# Shaping a minibinder for a Paenibacillus alpha/beta hydrolase

The target is an alpha/beta hydrolase from Paenibacillus, possibly a single domain of it.

Target sequence: MVSMSSRMVEIADFPSVNLGNTRSLYVYLPPSYHVNTEKRYAVLYMHDGQHVFSADVTGESWEMHETADRLVSEGRMEEIIIVGIATVPHQRLNEYFHDNPRMHEVTDPPFAGEQYEAFIIEEVMPYMNATFRTLQGPEHTAMMGSSAGGIVTYNIGFRRPEIFGSPFS

Starting binder, 87 residues: MKNKLKVYRKGEEIVFILIRNGKVYVVKFRADEKGIIIPDMLPPKDLDLEGYEEVDDLEELLADVKDEEVKEKYKKIYEKYKELVKQ

Here is the predicted structure of the unmutated complex.
């Protein structure tokens, strides 16, 4: 096998009817994607997509594409597709919190977590499944995030275990 | 205001106009040279339908799409947008 490399694709200004805004999706395609045209891949959806693959405004970057490439080459991870869902300026906390009575007592609305959940399930996932070679079903679909992204990950995972069931471990 | 999807085509280019929860959305679609379907959301006032025709079904929508892989992707995207406007 000759050298294979992963690819990054940016889908700029991806539309949302659930949220009424646009944002980038950053798609990591594993090294075999363009060589093995019949293979399908489990999908990891990551919040804060602008930080997953490139430096943020503070110069910090997690370089997830390099980490994924390395772990796969070492046999420690199966090849997967990773979808970084970018934030929209000034709307991250609104979108990352679900509406519930307890939150109304702690901080001010609006809470758009339910609309953000619907955006992922009704708009992002169907687009990814239509456009890319994904495996579908809870055993092939995972979500990840940190800080407020971890909160929205927990809330969506608890509410929709029939959609997000794969640990990717 | 009732949710609605109107669909237009011009050759292999496709436009959806969605009315959902009282708001109007316009999304144009094209396939790039690698077969990735690229959406482009426009303000309704910027939409130019010159040369487009409104179509009522999937067969007519895809009539001029030559690449079978792209045709299948458009079919799935069309079904997604129909679901988004269901009542």
């Amino acid at each position: 096998m000759v050298s294979m490399s992963s690819r990054m694709v940016e889908i700029a200004d991806f539309p949302s009817v659930n949220l009424g805004n646009t944002r980038s999706l950053y798609v990591y395609l594993p090294p075999s994607y363009h060589v093995n045209t019949e293979k399908r891949y489990a999908v990891l959806y990551m919040h804060d997509g602008q930080h997953v693959f490139s430096a943020d405004v503070t110069g910090e970057s997690w370089e997830m594409h390099e980490t994924a490439d390395r772990l796969v080459s070492e046999g420690r991870m199966e090849e997967i597709i990773i979808v970084g869902i970018a934030t929209v300026p000034h709307q991250r906390l609104n979108e990352y919190f679900h509406d519930n009575p307890r939150m109304h007592e702690v901080t001010d609305p609006p809470f758009a977590g339910e609309q953000y959940e619907a955006f992922i399930i009704e708009e992002v996932m169907p687009y990814m499944n239509a456009t890319f070679r994904t495996l579908q079903g809870p055993e092939h679909t995972a979500m990840m995030g940190s800080s407020a992204g971890g909160i929205v990950t927990y809330n969506i995972g608890f509410r929709r275990p029939e959609i997000f069931g794969s640990p990717f471990s | 205001m009732k949710n609605k999807l109107k669909v237009y085509r011009k050759g292999e280019e496709i436009v959806f106009i969605l009315i959902r929860n009282g708001k109007v959305y316009v999304v144009k679609f094209r396939a790039d040279e690698k077969g990735i379907i690229i959406p482009d959301m426009l303000p309704p006032k910027d939409l130019d339908l010159e040369g487009y025709e409104e179509v009522d079904d999937l067969e007519e929508l895809l009539a001029d799409v030559k690449d079978e892989e792209v045709k299948e992707k458009y079919k799935k995207i069309y079904e997604k947008y129909k679901e988004l406007v269901k009542q």

Every structure and outcome here comes from computation, so the rankings reflect predictions and not measured affinities.

## The binder's strands and the end of helix 2

What do the swaps R20L and L84I do together? Binder R20, on strand 2, packs against target V17, hydrogen-bonds to N18 and forms a salt bridge with E122. Binder L84, on helix 2, only grazes target V17, E122 and E123.

Result: Predicted binding is far weaker than for the starting design, with no reliable pose. Leucine cannot make arginine's polar bonds, a plausible cause, though the two swaps are not separated.

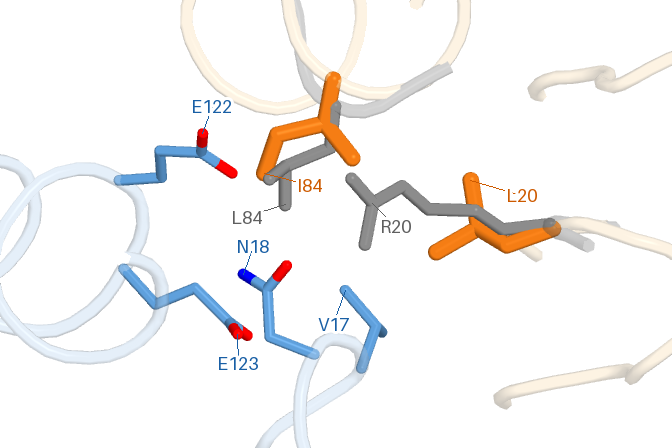
R20L and L84I near target V17, N18, E122 and E123, with old side chains gray, new ones orange and target residues blue. In every panel, a dashed line is a polar contact in that particular model; a bond that most other predictions lack is treated as absent in the text.

How does I37L fare? Binder I37, on strand 4, hydrogen-bonds through its backbone to target Y127.

Result: The variant ranks much lower and cannot be placed with confidence. Leucine has the same backbone groups, so the contacts do not explain the drop.

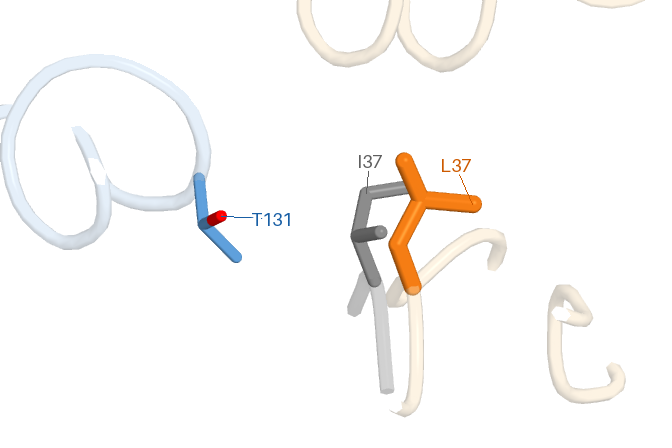
I37L beside target T131.

What about I36F, next door? Binder I36 lies against target V9, T131 and F132.

Result: The calculation strongly disfavors it and finds no dependable pose. The patch is largely nonpolar, but a rigid ring may be too bulky for it.

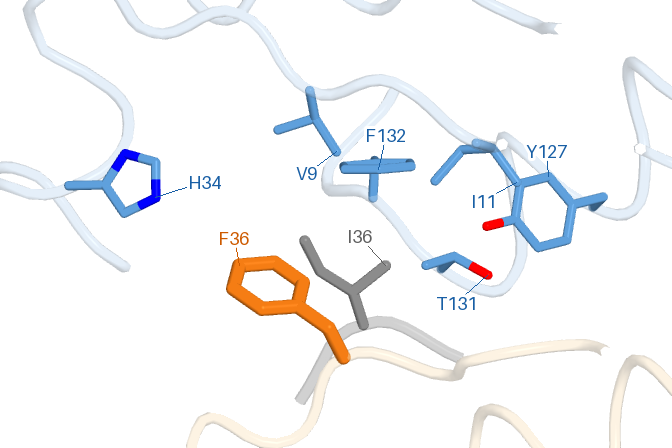
I36F among target V9, I11, Y127, T131 and F132.

What follows from pairing I37V with L84M? Binder I37 makes the backbone bond to target Y127, while binder L84 brushes target V17, E122 and E123.

Result: Predicted binding falls sharply, and the pose is uncertain. Both positions stay hydrophobic, and neither swap can be singled out.

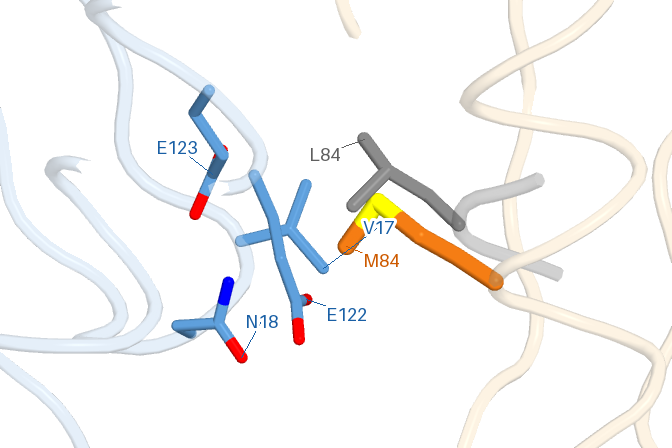
L84M near target V17, N18, E122 and E123.

## Around target P15, R7 and V17

How does V27I compare? Binder V27, on strand 3, rests on target P15.

Result: It ranks higher and becomes the current lead. I27 still meets P15, and its extra carbon probably covers the nonpolar proline ring more fully.

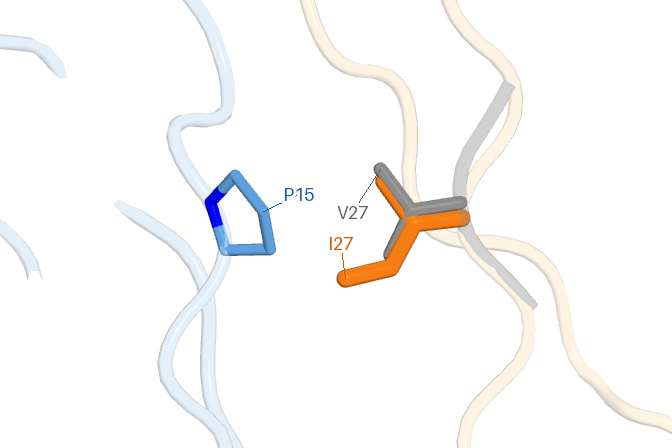
V27I against target P15.

What does the charge reversal K34E do? Binder K34 sits in a loop close to target R7, which is also positive.

Result: Predicted binding is stronger, so E34 joins I27 in the current lead. It forms a salt bridge with R7, apparently replacing repulsion with attraction.

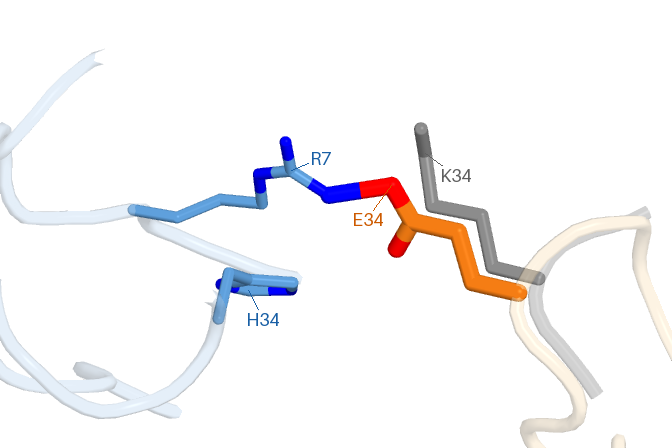
K34E near target R7 and H34.

What happens with L18R? Binder L18, on strand 2, makes only glancing contact with target V17.

Result: This variant ranks far below the current lead and has no trustworthy pose. A long, charged side chain may suit neither the nonpolar V17 nor the binder's own packing.

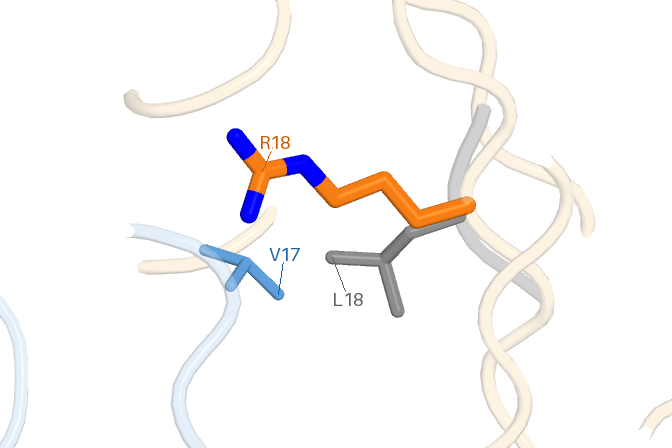
L18R near target V17.

## Helix 2 and its neighbors

How do K76L and I77T fare together? On binder helix 2, K76 packs against target A130 and lies near the like-charged target R40. Binder I77 lightly touches target Y127, A130 and T131.

Result: The pair is heavily disfavored by the calculation, leaving the pose unresolved. Either the lost charge or the smaller, more polar threonine could be responsible.

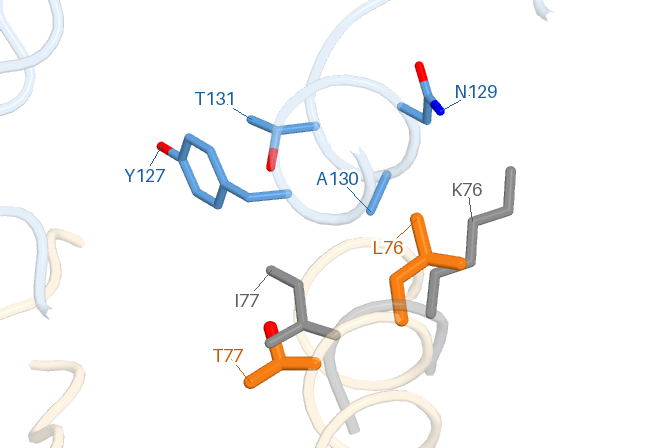
K76L and I77T beside target Y127, N129, A130 and T131.

What does K80E change? Binder K80 lies across E123 and P126 on the target's helix.

Result: Predicted binding is much weaker, and the binder docks differently. E80 now pairs with target R40 and packs on A130. Repulsion from target E123 may discourage the original pose, and the new salt bridge does not compensate.

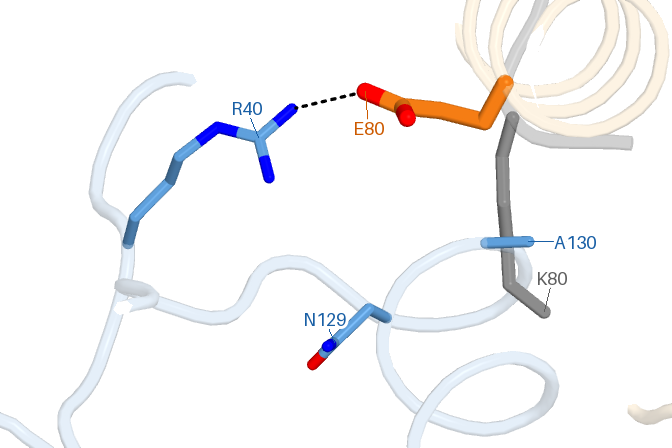
K80E with target R40, N129 and A130.

What is the effect of Y81D? Binder Y81 only skims target P15.

Result: The ranking is essentially unchanged, and the current lead stays. D81 makes no lasting target contact, suggesting that the tyrosine adds little to the interface.

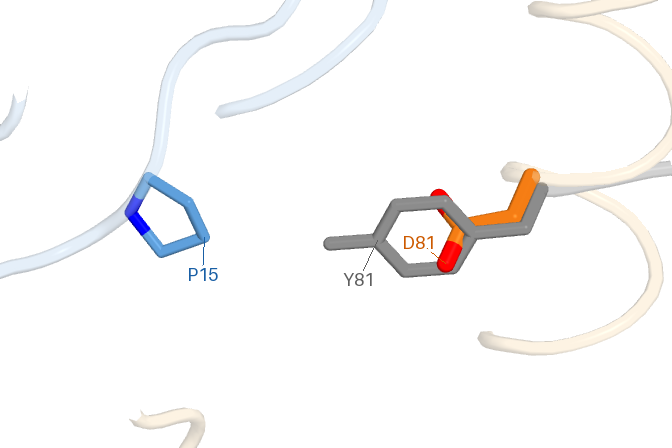
Y81D near target P15.

What if P39K accompanies K80E? Binder P39, on strand 4, nestles against target I11, F14, P15 and Y127, while binder K80 covers target E123 and P126.

Result: The variant ranks lower, in a different pose. K39 meets target E10 through packing, a salt bridge and a backbone hydrogen bond, while E80 has no steady partner. The drop is smaller than with K80E alone, so the E10 contacts may offset part of the loss.

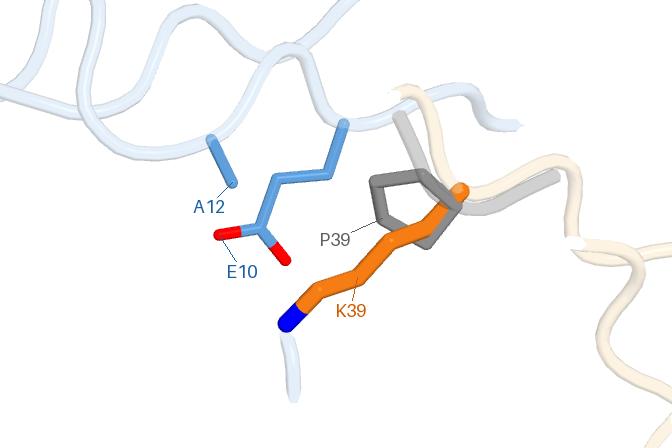
P39K with target E10 and A12.

How does K76L behave alone? Binder K76 touches target A130 and sits near the positive target R40.

Result: Predicted binding is about the same, and the swap is not kept. L76 still packs on A130, so the charge seems dispensable. This points to I77T, alone or in combination, as the cause of the earlier pair's drop.

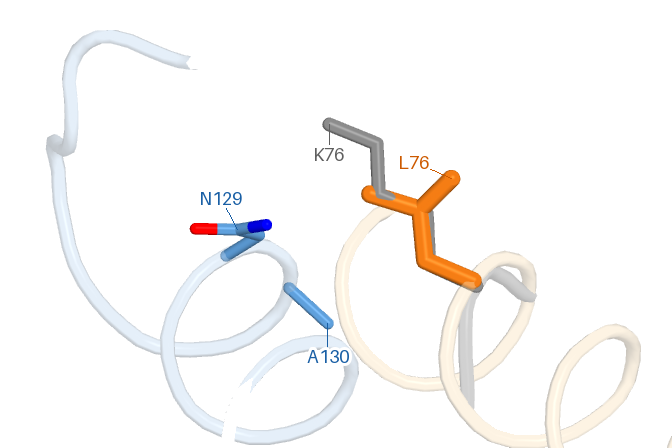
K76L beside target N129 and A130.

What do M41E and I77D do? Binder M41, on strand 4, packs against target P15 and T22. Binder I77 grazes target Y127, A130 and T131.

Result: The calculation ranks this variant far lower and gives no credible pose. Each swap turns a hydrophobic side chain into an acid, which is costly to bury, but their shares of the loss are unknown.

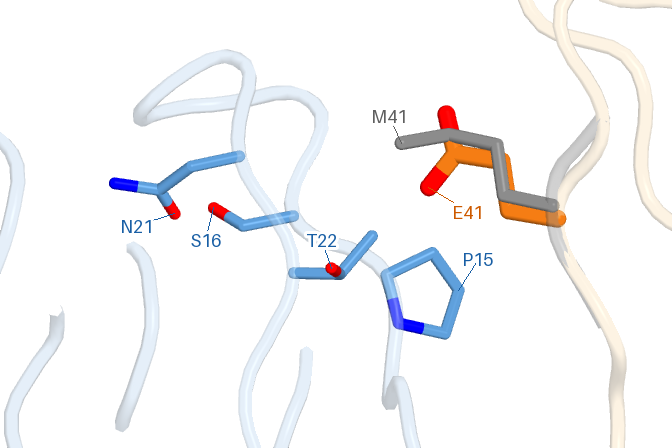
M41E near target P15, S16, N21 and T22.

## The binder's sheet and loop

How does P39Y fare? Binder P39 sits against the largely nonpolar cluster of target I11, F14, P15 and Y127.

Result: Predicted binding is far weaker, with no convincing pose. The site may need proline's compact shape or its constrained backbone, and tyrosine offers neither.

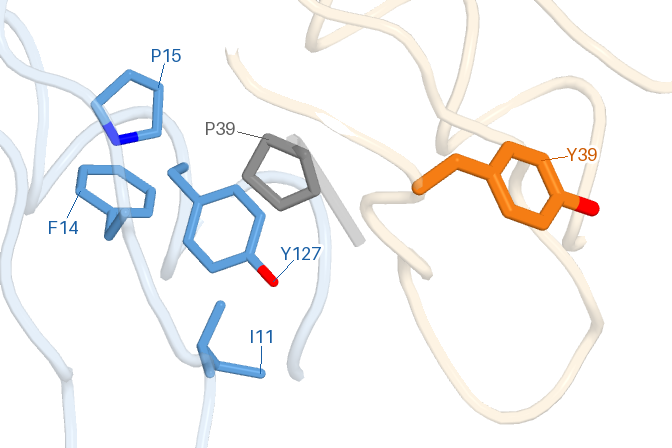
P39Y among target I11, F14, P15 and Y127.

What does E34S do? Binder E34 forms the salt bridge with target R7.

Result: It ranks about level with the current lead, which keeps E34. S34 has no steady target contact, so the gain from K34E probably owes more to removing repulsion than to making a bridge.

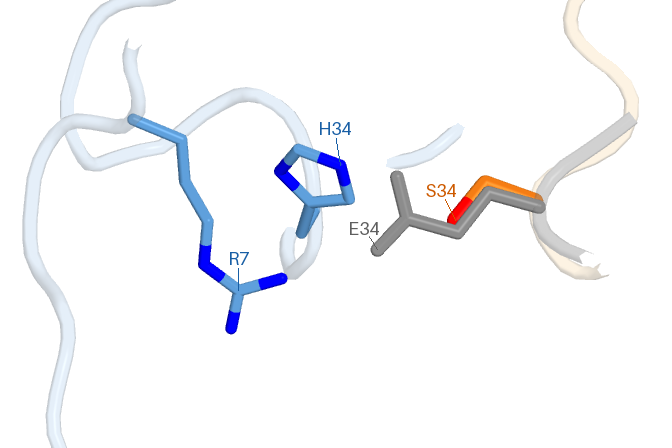
E34S near target R7 and H34.

What comes of I19T with Y25F? Binder I19, on strand 2, has no regular target contact. Binder Y25, on strand 3, packs against target V17 and hydrogen-bonds to its backbone.

Result: The calculation favors the pair, and both swaps enter the current lead. F25 keeps the packing without the hydrogen bond, T19 stays clear of the target, and binder L84 loses its packing on V17. The ring seems sufficient here, but the contacts do not explain the gain or show which swap provides it.

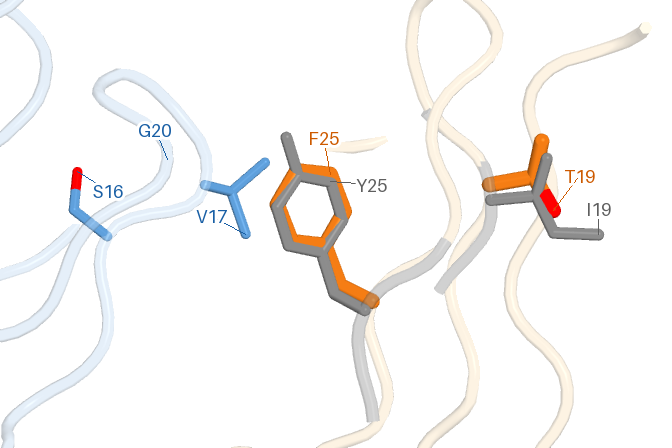
Y25F and I19T, with target S16, V17 and G20.

How do E34D and I37L compare with the current lead? Binder E34 pairs with target R7, and binder I37 bonds through its backbone to target Y127.

Result: Predicted binding hardly changes, and neither swap is adopted. Both interactions persist, while binder P39 gains packing on target I11, and binder I77 on target Y127 and A130. Since I37L was strongly disfavored in the starting design, its effect appears to depend on the rest of the binder.

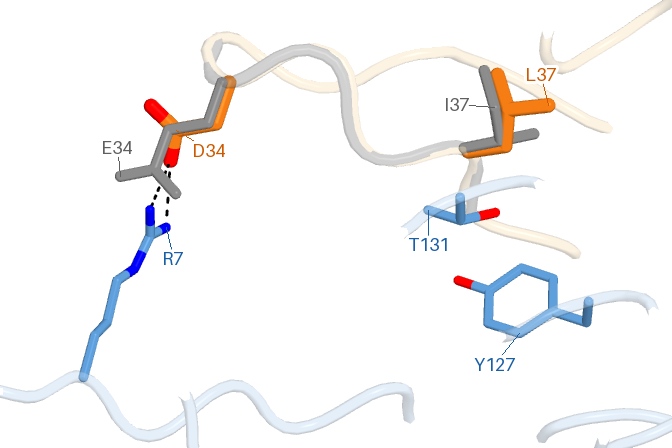
I37L and E34D, with target R7, Y127 and T131.

What happens when P39A is combined with Y81H? Binder P39 packs against target F14 and P15, while binder Y81 brushes target P15 and V17.

Result: The variant ranks much lower and adopts another pose. A39 makes a backbone hydrogen bond with target E10, and H81 touches target V57. Losing proline is the likelier cause, given the tolerance of Y81D, though neither swap is isolated. Unlike proline, alanine and lysine have a backbone NH, which may invite the alternative pairing with E10.

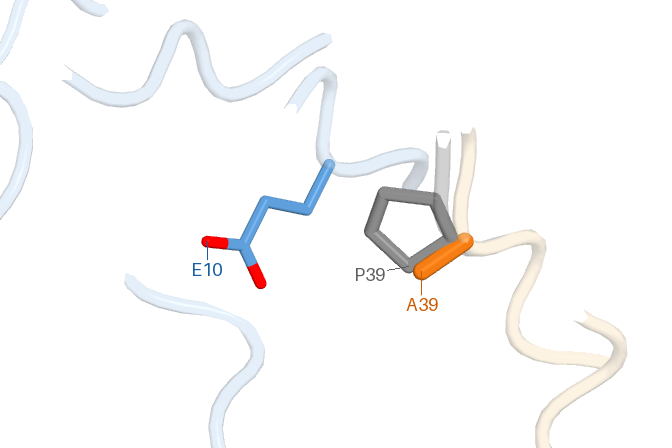
P39A beside target E10.

## What this target wants from a binder

The best design carries I19T, Y25F, V27I and K34E. It ranks far above the start, and its interface is predicted with confidence.

Final sequence: MKNKLKVYRKGEEIVFILTRNGKVFVIKFRADEEGIIIPDMLPPKDLDLEGYEEVDDLEELLADVKDEEVKEKYKKIYEKYKELVKQ

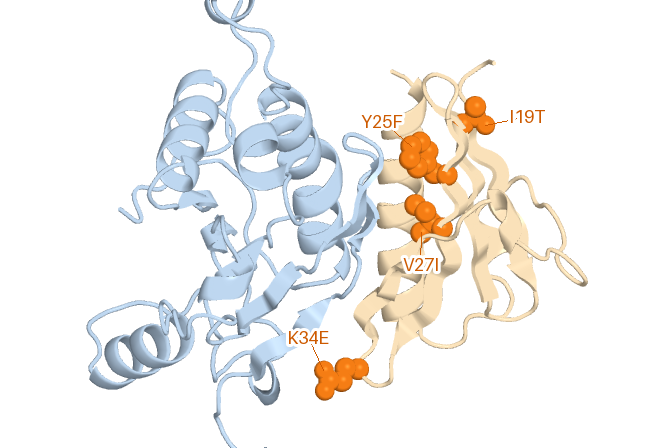
The final complex, with the target pale blue, the binder pale orange and side chains that differ from the start as orange spheres.

The predictions favor closely fitting nonpolar side chains on the binder's strands. Binder I27 and M41 cover target P15, binder P39 meets target F14 and P15, and binder I36 rests on target V9, T131 and F132. Binder F25, favored together with T19, lays its ring on target V17. Binder I37 supplies a backbone bond to target Y127, with leucine tolerated there in one setting only.

Around these contacts, the predictions favor keeping binder R20, which packs on target V17 and bonds to N18, although its E122 salt bridge is absent from the final model. Binder position 34, facing target R7, can be acidic or small and neutral, but preferably not positive.

Along the target's helix, binder K73 bonds to the backbone of T131, binder K80 covers E123 and P126, and binder L84 touches E123. Binder position 76 accepts lysine or leucine against target A130.

The calculations disfavor a bulky ring at binder position 36, arginine at 18, glutamate at 80 and every tested replacement of P39. Polar residues at 77 and an acid at 41 are also suspect, though seen only in paired swaps.